Mutating a minibinder against lysozyme g

The target was lysozyme g from a bony vertebrate (Euteleostomi), possibly just one domain of it: MIKLGQKWGALTGGSWQVWLMLFVCFFPCEANNYGNVMNIDTTGASKATAKQDKLKEGGKLASRKMAETDSARMEKYKDIIVKVGKAKNIDPAVIAAIISRETRAGGVRLTKGWGDHGNGFGLMQVDKRSHTPVGAWDSEEHISQGTQILIDMITSIRKNFPRWTLDQQLKGGISAYNAGVGNVRTYNKMDVGTTGGDYANDVVARAQWYKDNGY

The starting design was a 66-residue minibinder: SAGERAMREFRPLMLEFIREMKATGGRDPEVFEYYSGKVLEFIYRNFSQSQMAAVRALAVSLIPEA

Predicted starting complex, target first:
Amino acid sequence: MIKLGQKWGALTGGSWQVWLMLFVCFFPCEANNYGNVMNIDTTGASKATAKQDKLKEGGKLASRKMAETDSARMEKYKDIIVKVGKAKNIDPAVIAAIISRETRAGGVRLTKGWGDHGNGFGLMQVDKRSHTPVGAWDSEEHISQGTQILIDMITSIRKNFPRWTLDQQLKGGISAYNAGVGNVRTYNKMDVGTTGGDYANDVVARAQWYKDNGY
Amino acid sequence: SAGERAMREFRPLMLEFIREMKATGGRDPEVFEYYSGKVLEFIYRNFSQSQMAAVRALAVSLIPEA
């Protein structure tokens, strides 16, 4: 896009206003492809999910507290998460939120990288019944695989619900990451059938916290 | 709303970029690289495609006419 060095002025014809107007034309190329998590309605974690941290109430505050609790462990993976999010044009805060929800950023006990009775692998709990896991349990390859699975879920939701907004399709894809595309039938009840009955609502609230906290 | 907060933060960033472009007459490629990078990163992190018409309109409104 931009040539460095001494030829800058020649490219613009000398008018910095014209160059800025041309630059503004590239804004749509930089926006993420999968919606703005900050615009998504959320009821946050269920009481059942909140009890993992002995929180008295569920809701958005519970989700944000759990995300905050995980943030120290998440720092180990932040550069990877941002790199993968940028490469795939998806908000890294959503990736972080799924890692927090699935494995508490590695704070849960995994048996040689496996959880969910041996069906889920790694930080993002890639389901072996649907995918062949790649990479070490906490690697860039693993996080990239989990992120691509999320993107595939969003794409499937977009196909099934083309009249939903991009933001609504993102929420549906997050719900589908946990319980499958077929579980998402209506917008308001998408989390019925997910783990805890709250998966997308909890993950969205966690993601909003990570977005506000450097992701 | 989060979209309103992002727009409030975008505005002063874009104004700073405009101010530096005016001060250098657009002749300093390091200024352009620095601020264009910051602006594009902010857009990537804070906006989706559905907001881009509003973001672009704001940016255009801030750029003074030649």

The binder's three helices gathered around a largely hydrophobic, helical stretch of the target that included Trp16, Trp19, Leu20, Phe23 and Phe27. The end of binder helix 2 and the start of helix 3 met a more polar area around the target's Asn32, Asn36, Lys86 and Lys211. All structures and changes in binding described here were computed, and none was measured.

The first candidate combined L40N in helix 2 with V55F in helix 3. The binder's Leu40 had rested against the target's Phe23 and Glu30, and its Val55 against Phe27. The pair ranked lower than the starting design and gave no reliable binding pose. Lost hydrophobic contact or crowding by the new ring could explain this, but the two effects could not be separated.

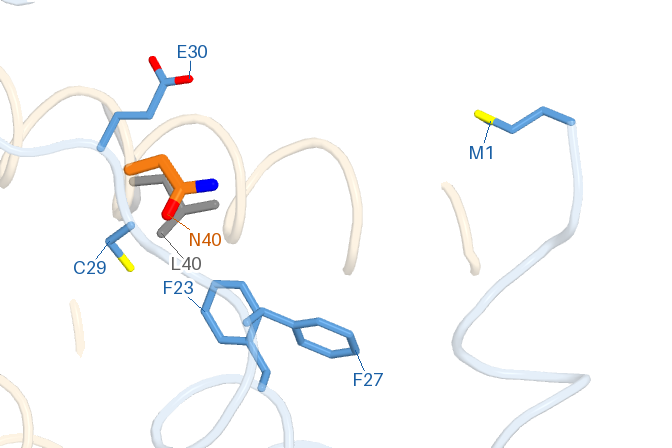
L40N near target Phe23, Phe27 and Glu30, with the old side chain gray, the new one orange and target residues blue. Here and below, any dashes link polar atoms that lie close in one sampled model; the discussion ignores those that don't recur across predictions.

Next came A2W in helix 1 with F32L in helix 2. Ala2 had touched the target's Met38, and Phe32 its Trp19 and Phe23. Predicted binding was stronger, making this the best design so far. Trp2 reached both Met38 and Asp212, while Leu32 kept only Trp19 and the binder's Phe17 gained contact with that same ring. Broader coverage by tryptophan or a better fit around Trp19 may have helped, though neither mutation was tested alone.

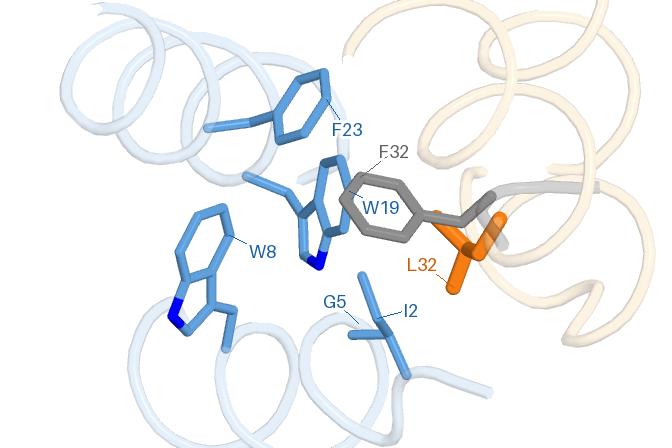
F32L with target Trp19 and Phe23.

S36A removed the hydroxyl from a helix 2 serine lying against the target's Phe23. The ranking stayed about level, and the mutation was not kept. Alanine made the same contact, suggesting that the hydroxyl added little.

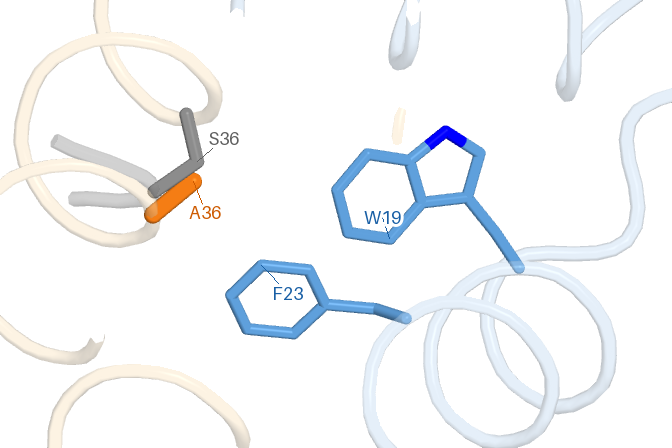
S36A beside target Trp19 and Phe23.

R27L changed an arginine in the binder's first loop that had no steady contact with the target. It ranked far lower, and the complex could not be modelled with confidence. Interface contacts did not explain this; the arginine may have supported the binder's own loop.

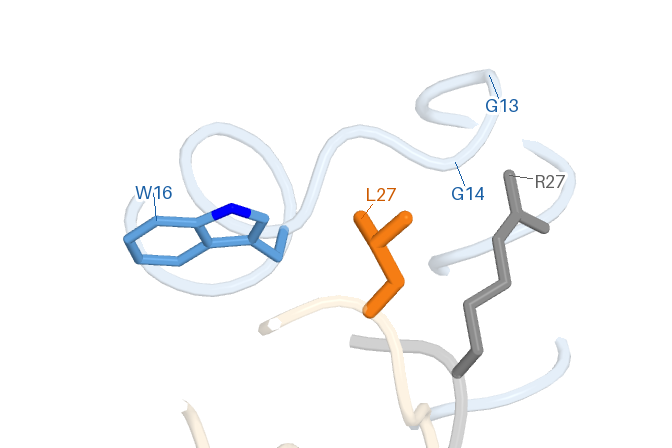
R27L laid onto the earlier design's pose, near target Gly13, Gly14 and Trp16.

In helix 3, Q51E replaced a glutamine hydrogen bonded to the target's Asn36. Predicted affinity was higher, and this became the best design so far. Glu51 bonded to Asn39 instead, and the backbone of the binder's Asn46 regained a bond to Asn36 that had disappeared with A2W and F32L. Carboxylates accept hydrogen bonds well, which perhaps outweighed the like charge of the target's nearby Asp167.

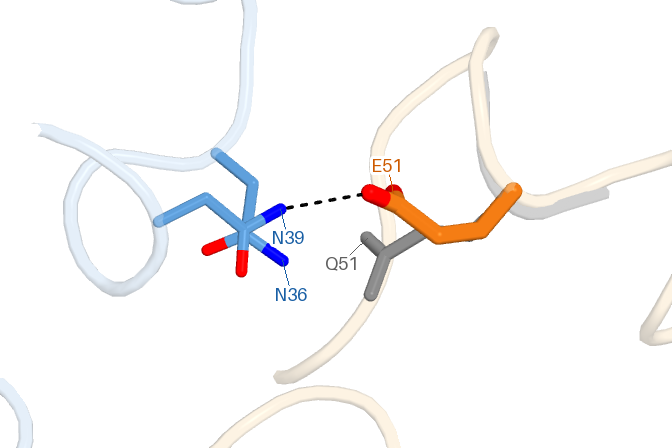
Q51E with target Asn36 and Asn39.

G26P put proline in place of a loop glycine that only grazed the target's Trp16. Predicted binding was essentially unchanged, so glycine stayed. Proline lay against Gly14, Trp16 and Trp19, but the extra contact brought no clear benefit.

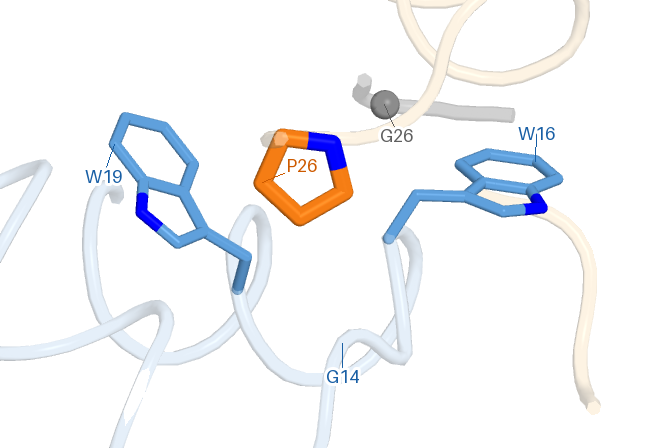
G26P with target Gly14, Trp16 and Trp19.

L40E placed an acid where the binder's leucine met the target's Phe23 and Glu30. This candidate ranked far worse. Glu40 touched Met1, Phe23 and Pro28 but not Glu30, and the binder's Ile43 lost contact with Glu30 too. Repulsion between the two glutamates was a plausible cause.

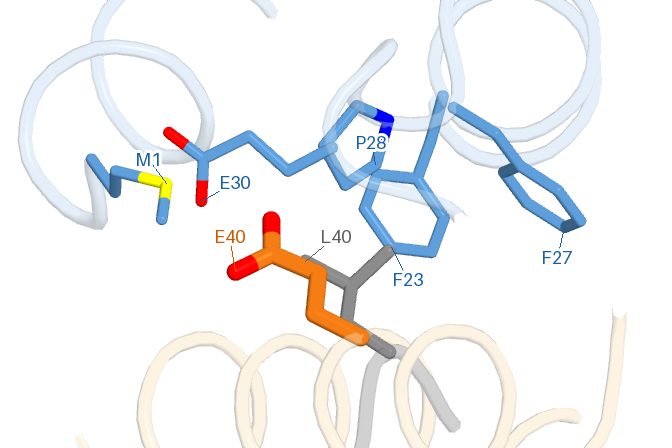
L40E among target Met1, Phe23, Pro28 and Glu30.

G25V added a branched side chain to a loop position that had brushed the target's Gly14 and Trp16. The predicted effect was strongly negative, and no dependable pose emerged. Glycine allows backbone angles that valine tolerates poorly, so the turn may have been strained.

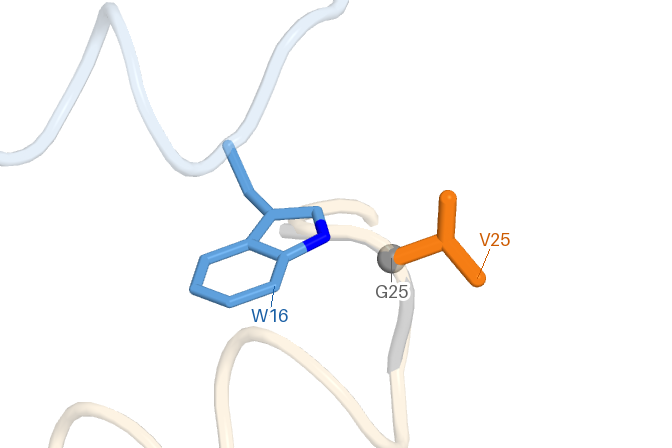
G25V laid onto the earlier design's pose, beside target Trp16.

Q49E altered the start of helix 3, where glutamine hydrogen bonded to the backbone of the target's Pro28 and Ala31 and made a backbone-to-backbone bond with Asn32. Predicted binding was much weaker. Only the Asn32 bond survived. Glutamate cannot donate side-chain hydrogen bonds, and its charge was probably unwelcome among the backbone carbonyls here.

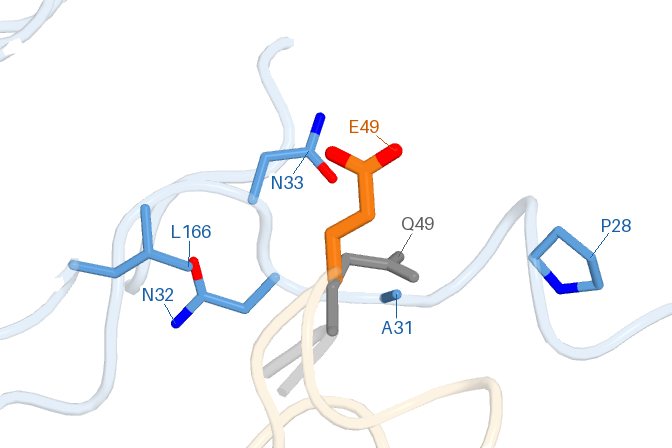
Q49E near target Pro28, Ala31 and Asn32.

In the binder's tail, I63L reshaped a side chain that touched the target's Gln17, Leu20 and Met21. It ranked about the same and was set aside. Leucine retained Leu20 and Met21, so either hydrophobic shape seemed adequate.

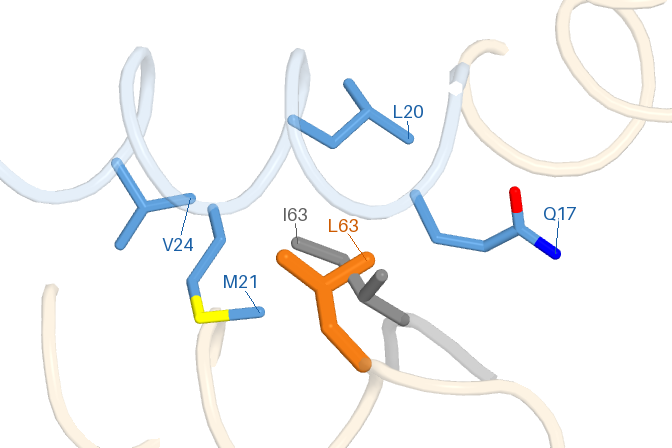
I63L with target Gln17, Leu20 and Met21.

R45I replaced a helix 2 arginine whose backbone hydrogen bonded to the target's Lys211. Predicted affinity was lower. That bond remained, but the salt bridge from the binder's Glu41 to the target's Lys86 disappeared. Isoleucine, branched close to the backbone, may have disturbed this end of the helix.

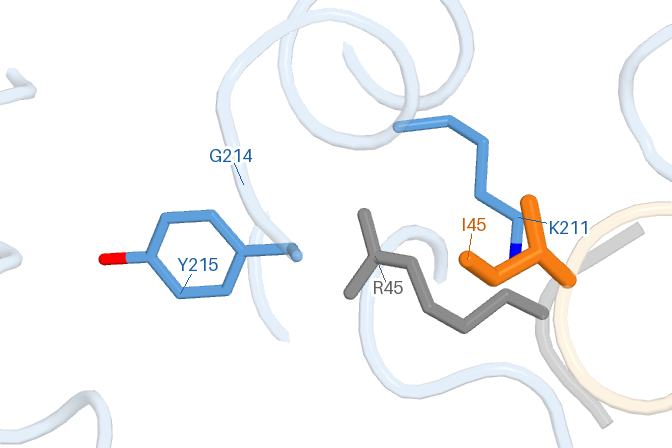
R45I near target Lys211, Gly214 and Tyr215.

The next candidate paired F17W with F47Q. Phe17 in helix 1 had sat against the target's Trp19, Leu20 and Phe23, while Phe47, in the loop after helix 2, bonded to Asn32 through its backbone. It ranked far lower, with no trustworthy pose. Tryptophan may have been too bulky, or glutamine may have removed support for the loop; the pairing left this open.

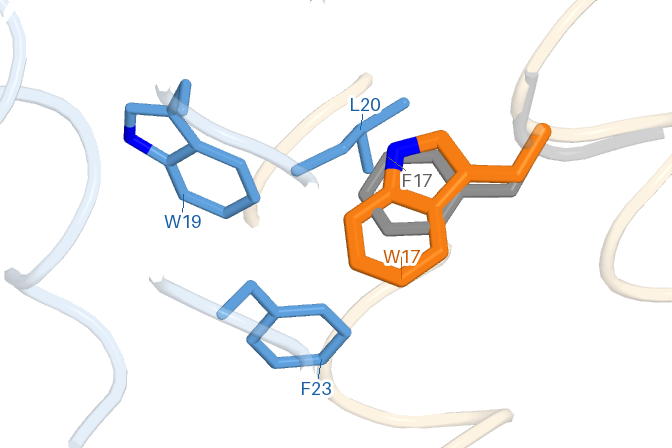
F17W laid onto the earlier design's pose, with target Trp19, Leu20 and Phe23.

S48R lengthened a loop residue resting on the target's Gly35 and Asn36. The predicted effect was negative. Arg48 kept those contacts and formed a salt bridge with Asp167, but hydrogen bonds from binder Asn46, Gln49 and Glu51 to target Asn36, Ala31 and Asn39, respectively, were lost. Disturbing that network apparently cost more than the new bonds returned.

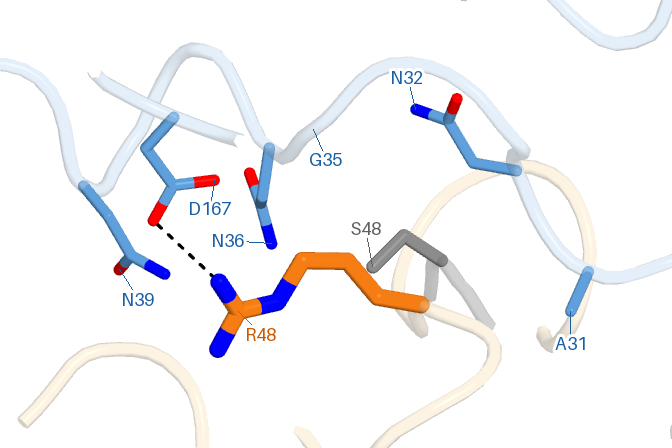
S48R with target Gly35, Asn36, Asn39 and Asp167.

P64T changed a tail proline that leaned on the target's Trp16. The ranking hardly moved, and proline was retained. Threonine left Trp16 and only skimmed Met21, suggesting that the original contact mattered little.

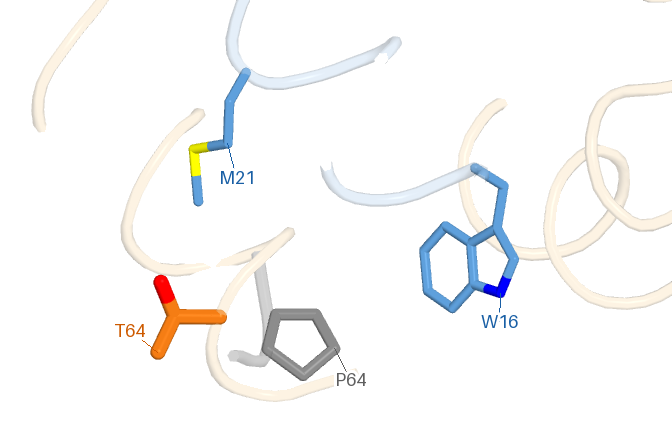
P64T near target Trp16 and Met21.

L40K put a positive charge in place of the leucine beside the target's Phe23 and Glu30. It ranked higher and became the best design so far. Lys40 kept both contacts and added Leu4, while the binder's Tyr44 gained bonds to the backbone of the target's Gly85 and Ile90. Lysine's long carbon chain could plausibly cover Phe23 while its charge complemented Glu30, although no salt bridge was seen. That reading also fitted the poorer results with glutamate and, less cleanly, the short asparagine.

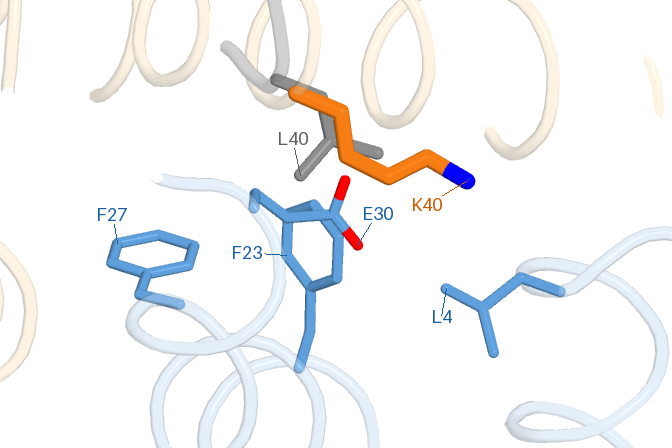
L40K with target Leu4, Phe23 and Glu30.

Q49R replaced a glutamine that by now bonded only to the backbone of the target's Pro28. Predicted binding was stronger, and the mutation was carried forward. Arg49 gave up that bond but made a backbone bond with Asn32 and a hydrogen bond to Asn33. The binder's Glu51 also gained Asn36 and no longer sat close to Asp167. Taken with Q49E, this suggested a preference for a hydrogen bond donor over an acid.

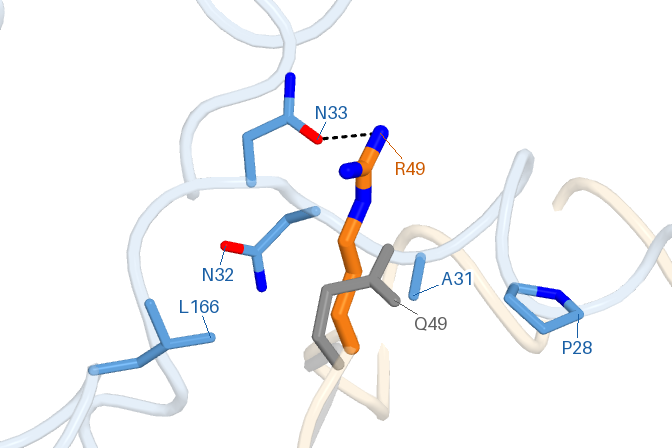
Q49R near target Pro28, Asn32 and Asn33.

Another candidate combined G26P with P64R, replacing the glycine that skimmed the target's Trp16 and the proline that rested on it. Predicted affinity stayed about the same, so neither was adopted. Pro26 touched Gly9, Gly14, Ser15, Trp16 and Trp19, and Arg64 lay against Met21. As before, both positions seemed tolerant of change.

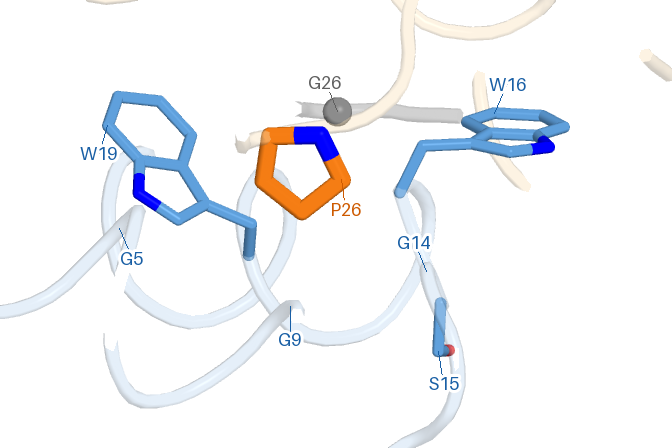
G26P with target Gly9, Gly14, Ser15, Trp16 and Trp19.

The best design overall carried A2W, F32L, L40K, Q49R and Q51E. It ranked far higher than the start and had a confidently predicted interface: SWGERAMREFRPLMLEFIREMKATGGRDPEVLEYYSGKVKEFIYRNFSRSEMAAVRALAVSLIPEA

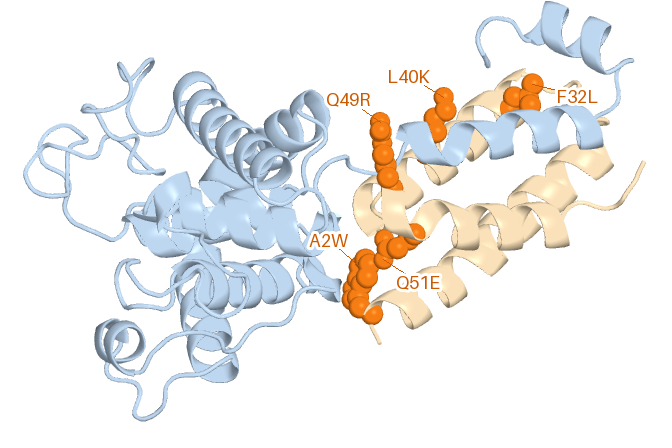
The final complex, with the target pale blue, the binder pale orange and side chains that differ from the start as orange spheres.

For this target, the predictions favored hydrophobic cover for the stretch from Trp16 to Phe27. Binder Phe10, Phe17, Ile18, Met21, Leu32, Val39, Ile43, Met52 and Val55 supplied much of it, though none was tested alone. Trp2 reached the target's Met38, and its benefit could not be separated from that of Leu32. Serine or alanine suited position 36, and isoleucine or leucine suited 63.

Toward the polar area, the predictions favored a long, positive side chain at binder position 40, a long, positive hydrogen bond donor at 49, and an acceptor at 51 for the target's Asn36 and Asn39. Binder Glu41, Tyr44 and the backbone of residues 45 to 47 completed that network, with Arg45 preferred to isoleucine and a small serine to arginine at 48. The changes to avoid were acids at 40 and 49, valine at 25 and leucine at 27, along with the L40N/V55F and F17W/F47Q pairs. Extra contact at position 26 brought no predicted gain.